The target is a bacterial DUF2203 family protein: MSDFQEKKYSIKEAEALIPGLKKDFEEIVELKKKLDDIGFDIVYGTFREGCSPNGTGSLPQDFLDFCGIIENNFHKVGILLRSLDEGIVDFPAKRGKDDVFITWIYPESKINYWYFPEEGYQEKKSIVDF

The starting binder is a nanobody, numbered sequentially along its chain: QVQLVESGGGSVQAGGSLRLSCAASGQNTYIARWGWFRQAPGKEREGVAALRTFSGRTYYADSVKGRFTVSLDNAKNTVYLQMNSLKPEDTALYYCAASNNVIPPYWSESDFDYWGQGTQVTVSA

All structures and effects on binding here are computed predictions, not measurements.

Is a candidate with the binder edits Y30→V and Y106→L predicted to sacrifice binding strength?

Result: Yes, severely. In the parent, the starting binder, Y30 in CDR1 forms a backbone hydrogen bond with target G45 and rests against target L59 and F63, while Y106 in CDR3 meets target L80. Smaller side chains may cover these greasy surfaces poorly, but the candidate cannot be placed reliably, so its contacts are unknown.

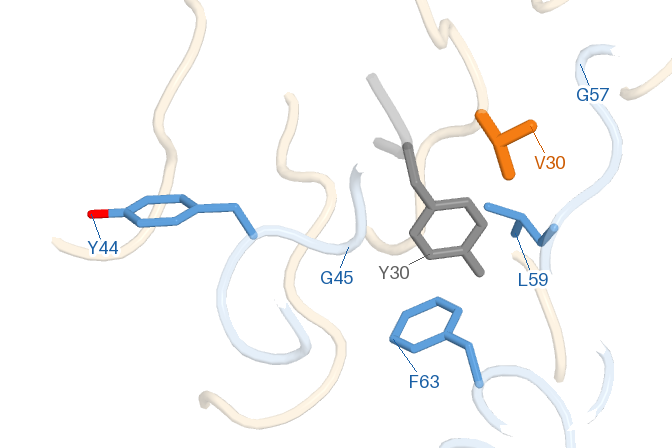
Y30→V near target G45, L59 and F63, with the old side chain gray, the new one orange and target residues blue. Each close-up shows one of several predicted models, with close polar atoms joined by dashes; the discussion ignores those that don't recur across predictions.

Are I103→L and S108→R, both in CDR3, expected to enhance or reduce affinity?

Result: They are expected to enhance it, and both carry forward. Binder residue 103 keeps its backbone hydrogen bond to target H75 and its contact with L81, but trades target F66 and L84 for V43 and I70. Leucine's different branching may suit this hydrophobic patch. Binder residue 108 makes no lasting contact in either form, though it could contribute indirectly.

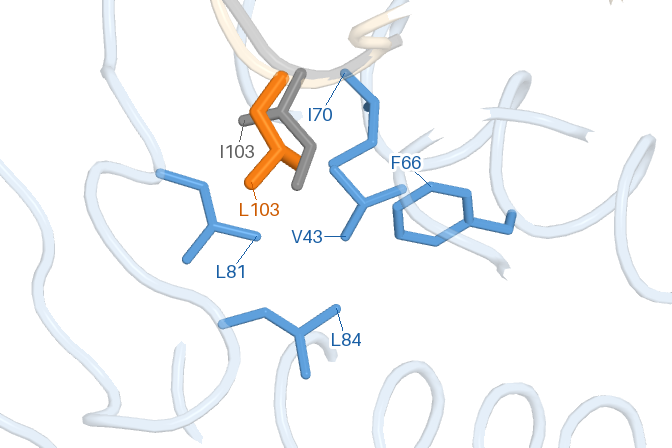
I103→L among target V43, F66, I70, L81 and L84.

How do F54→L and Y106→R affect predicted affinity?

Result: It falls sharply. The parent's F54 in CDR2 lies along target helix residues C67, G68 and E71, and its Y106 touches target F4 and L80. No dependable binding arrangement emerges for the candidate. Losing a flat ring on the helix, or bringing charge beside nonpolar residues, could be responsible.

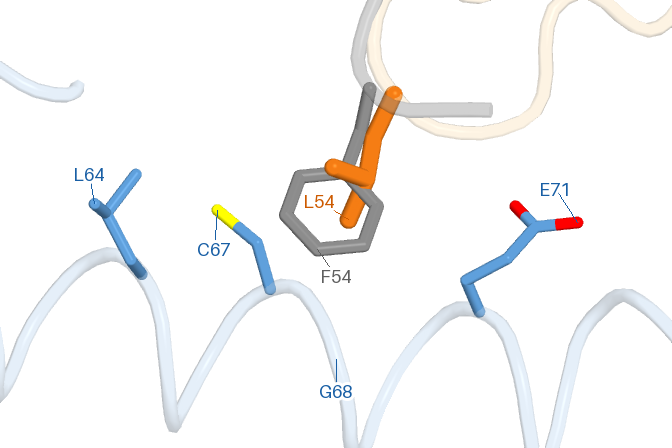
F54→L beside target L64, C67, G68 and E71.

Do Y30→D and V102→S sacrifice modelled binding strength?

Result: Yes, a great deal. The parent's V102 in CDR3 pairs its backbone with target V43 and nestles against target F63 and F66, while its Y30 also reaches F63. The candidate's placement is uncertain, but burying a carboxylate and a hydroxyl here would probably cost hydration with little in return.

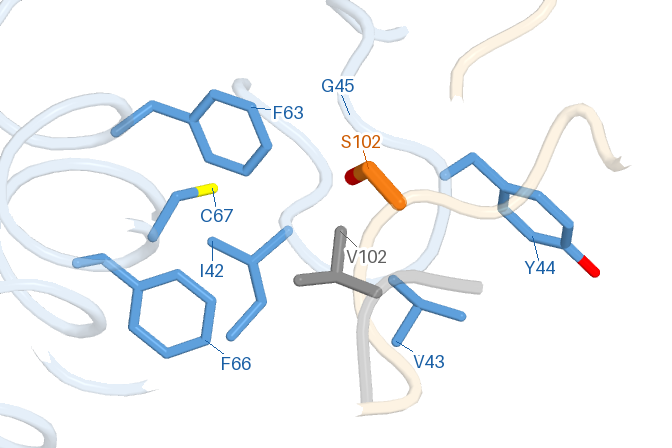
V102→S near target V43, F63 and F66.

Should we expect T29→V and Y106→T to raise or lower affinity?

Result: They are expected to lower it. Binder T106 loses target L80 and only grazes D3 and F4. In CDR1, V29 brushes target T46 but no longer G45, and neighboring binder Y30 loses its backbone bond to G45. Either loop could account for the decline.

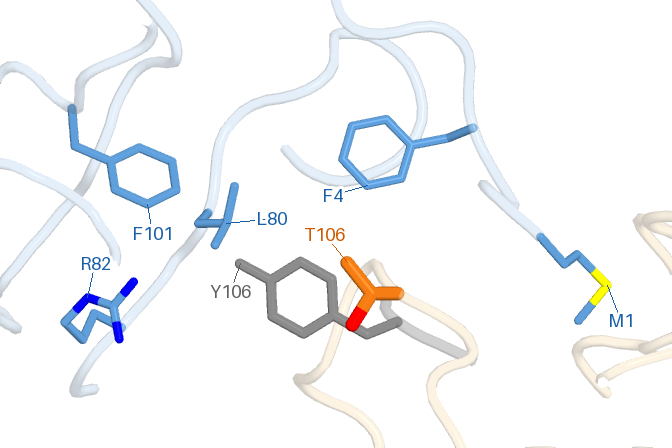
Y106→T near target F4, L80 and F101.

What do S55→T and Y59→L, both in CDR2, do to computed affinity?

Result: It drops steeply. Binder residue 55 still meets target E71, and residue 59 keeps target D3 while adding M1. Binder R52 loses its contact with target H75, but these modest shifts do not explain so large a loss.

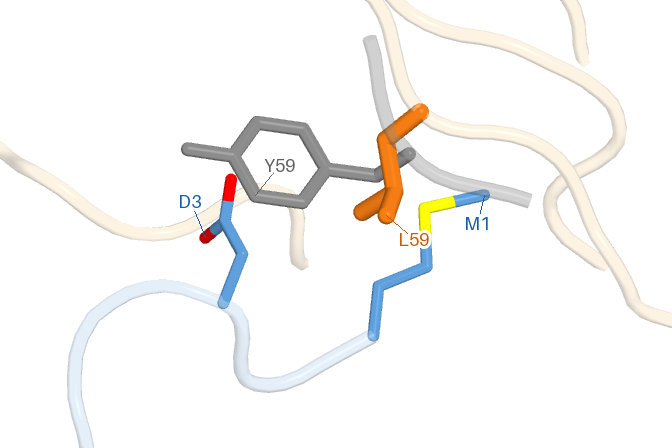
Y59→L beside target M1 and D3.

Do N28→E and F54→Y cost any predicted binding strength?

Result: No, predicted strength improves, and this candidate becomes the parent. Binder E28 retains the backbone hydrogen bond to target T46, and Y54 keeps a ring against target C67, G68 and E71. Elsewhere, binder N100 gains a hydrogen bond to the backbone of target Y44, while binder R52 leaves target H75. The new bond may help, but neither edit can be credited alone.

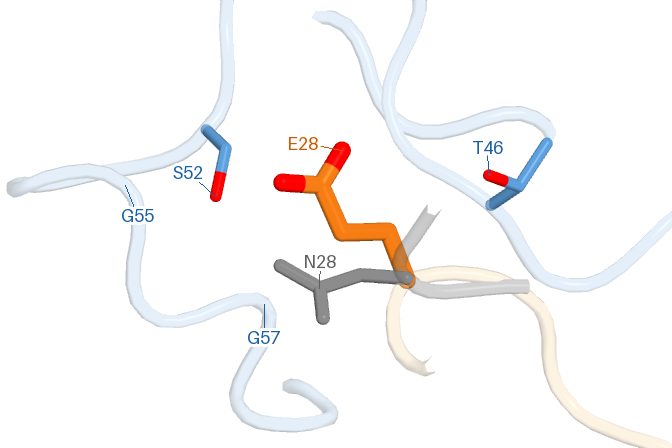
N28→E near target T46, S52, G55 and G57.

Are T29→V and N100→R expected to be affinity-enhancing or affinity-reducing?

Result: They are expected to be reducing. Binder V29 loses hold of target T46. R100 in CDR3 lies against target Y44 and T46 but lacks asparagine's hydrogen bond. Amid other shifts, binder Y30 loses its backbone bond to target G45, as it did in the earlier T29→V candidate. The added contacts apparently cannot repay these losses.

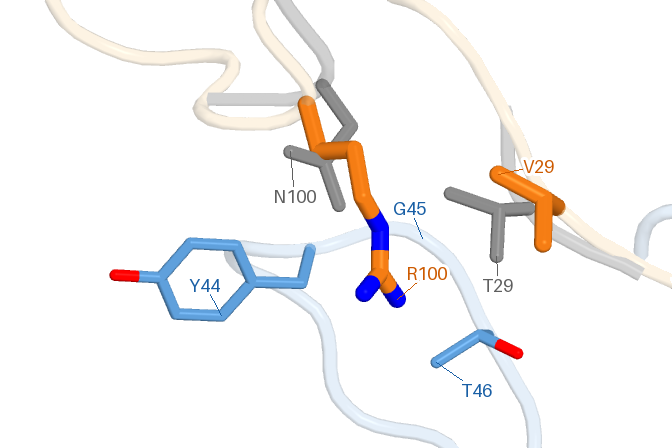
N100→R and T29→V around target Y44, G45 and T46.

How does modelled affinity respond to R57→L with N100→R?

Result: It decreases. Here binder R100 keeps the bond to target Y44, L57 in CDR2 finds target K76, and binder R52 gains contacts with target E71 and H75. However, binder Y30 loses target G45, backbone bond included, and C67. This suggests that seating Y30 matters more than those additions.

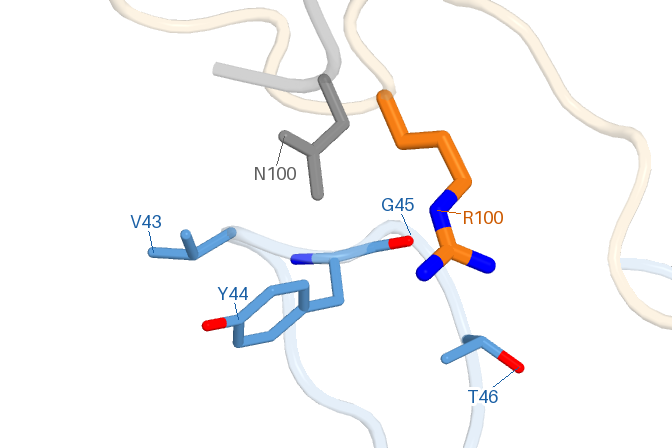
N100→R beside target V43, Y44, G45 and T46.

Do the CDR3 edits P104→V and W107→F sacrifice computed binding strength?

Result: No, computed strength improves, and both edits join the parent. Binder V104 only skims target H75, and F107 touches target M1 more lightly than tryptophan does. The gains appear next door, where binder L103 meets target I70 and binder P105 meets target L80. Replacing a rigid proline and a bulky ring may let the loop settle better.

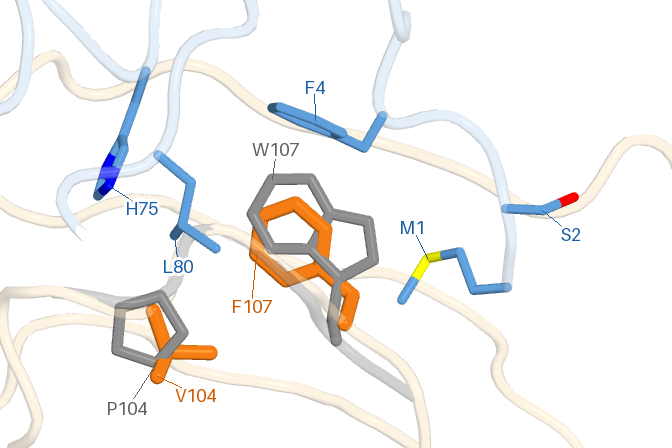
W107→F and P104→V near target M1, F4, H75 and L80.

Would N100→R with Y106→T be expected to strengthen or weaken binding?

Result: The pair is expected to weaken it. Binder T106 still contacts target F4, but R100 gives up the hydrogen bond to target Y44 and leans on T46. Binder E28 and T29 both lose their hydrogen bonds to that threonine, so the long arginine may be displacing CDR1.

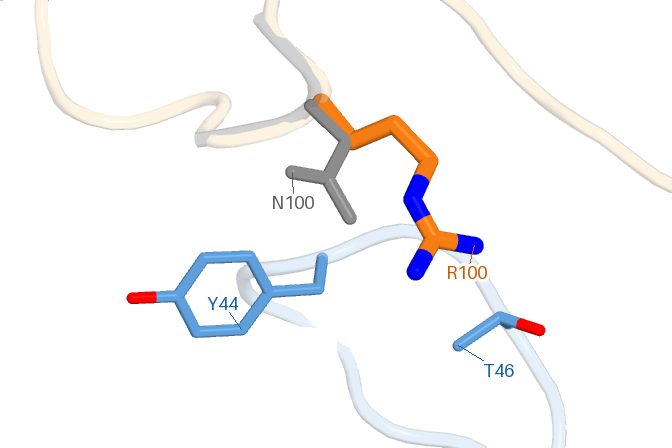
N100→R next to target Y44 and T46.

What effect do I31→L and N100→R have on predicted affinity?

Result: It decreases. Binder residue 31 in CDR1 has no stable target contact before or after. R100 stays against target Y44 without the hydrogen bond, binder T29 loses target T46, and binder R52 loses its salt bridge to target E71. Every candidate carrying N100→R fares worse, which implicates arginine, although it is never tried alone.

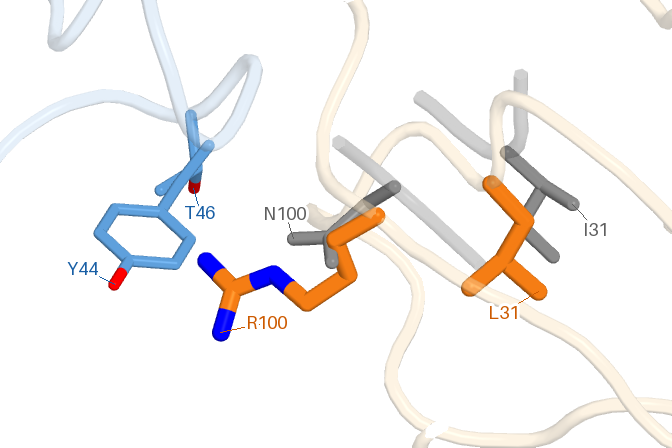
N100→R and I31→L, shown with target Y44 and T46.

Do R57→L and Y106→T give up modelled binding strength?

Result: No, modelled strength is roughly preserved, and the parent stays as it is. Binder T106 lets go of target F4, while L57 merely brushes target E71 and K76. Binder E28 gains a hydrogen bond to the backbone of target T56, and binder Y59 loses target D3. Either the ring at 106 is dispensable in this parent, or gains and losses cancel.

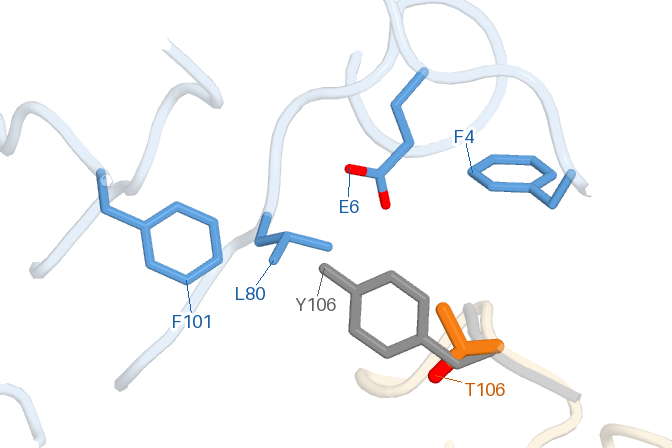
Y106→T, shown with target F4, E6, L80 and F101.

Are L103→T and F107→L expected to enhance or reduce affinity?

Result: They are expected to reduce it. Binder T103 keeps the backbone bond to target H75 but loses V43, I70 and L81, suggesting that threonine is too short and polar for this patch. Binder L107 makes only glancing contact with target M1 and S2, and the salt bridge from binder R52 to target E71 disappears.

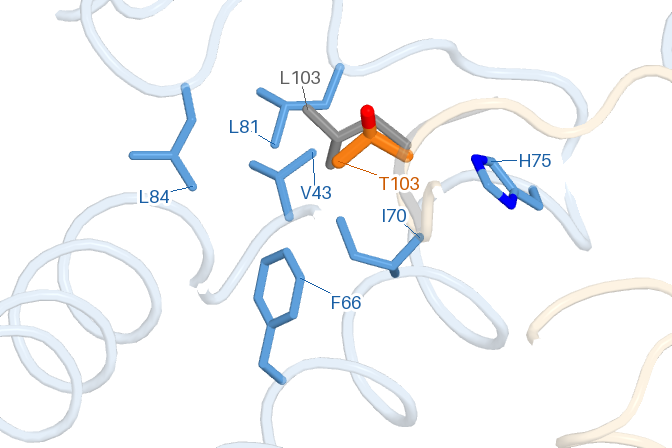
L103→T among target V43, I70, H75 and L81.

How do Y54→D and F107→M change computed affinity?

Result: It decreases greatly. Binder D54 loses target C67 and G68 and remains beside E71, where like charges probably repel. Binder M107 only grazes target M1 and D3, and binder Y59 loses its contact with D3. Aspartate is the likelier cause, though the edits are not separated.

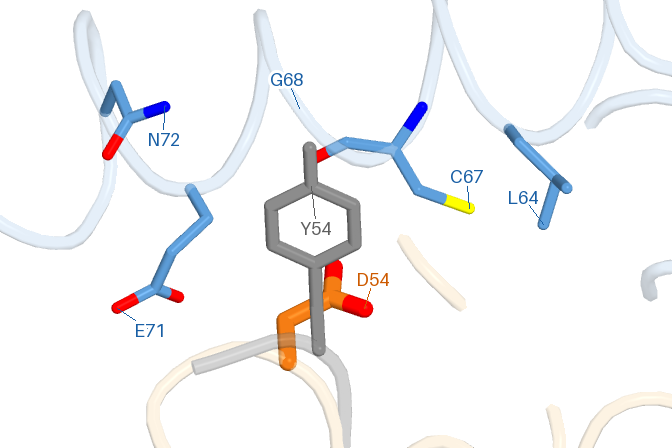
Y54→D beside target C67, G68 and E71.

The best design overall carries N28→E, F54→Y, I103→L, P104→V, W107→F and S108→R, and is predicted to bind far better than the start, with a confidently modelled interface: QVQLVESGGGSVQAGGSLRLSCAASGQETYIARWGWFRQAPGKEREGVAALRTYSGRTYYADSVKGRFTVSLDNAKNTVYLQMNSLKPEDTALYYCAASNNVLVPYFRESDFDYWGQGTQVTVSA

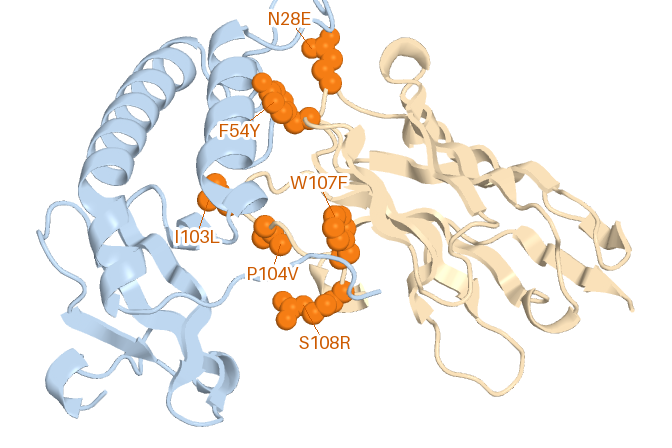
The final complex, with the target pale blue, the binder pale orange and side chains that differ from the start as orange spheres.

What, then, does this target want from a binder? The predictions favor hydrophobic side chains anchored by backbone hydrogen bonds. Binder Y30 bonds to target G45 and covers L59 and F63; binder V102 bonds to target V43 and meets F63 and F66; binder L103 bonds to target H75 and reaches V43, I70 and L81. They also favor an aromatic ring at binder position 54, against the target helix at C67 and G68.

Around this core, the favored design uses compact polar residues, T29 and N100, to bond with target T46 and Y44. It pairs R52 with target E71, rests P105 on target F4, H75 and L80, and retains S55 and Y59.

Because edits come in pairs, individual preferences remain inferences. With that caution, the predictions argue against small or acidic replacements at binder positions 30 and 54, polar ones at 102 and 103, valine at 29, arginine at 100, and S55→T combined with Y59→L.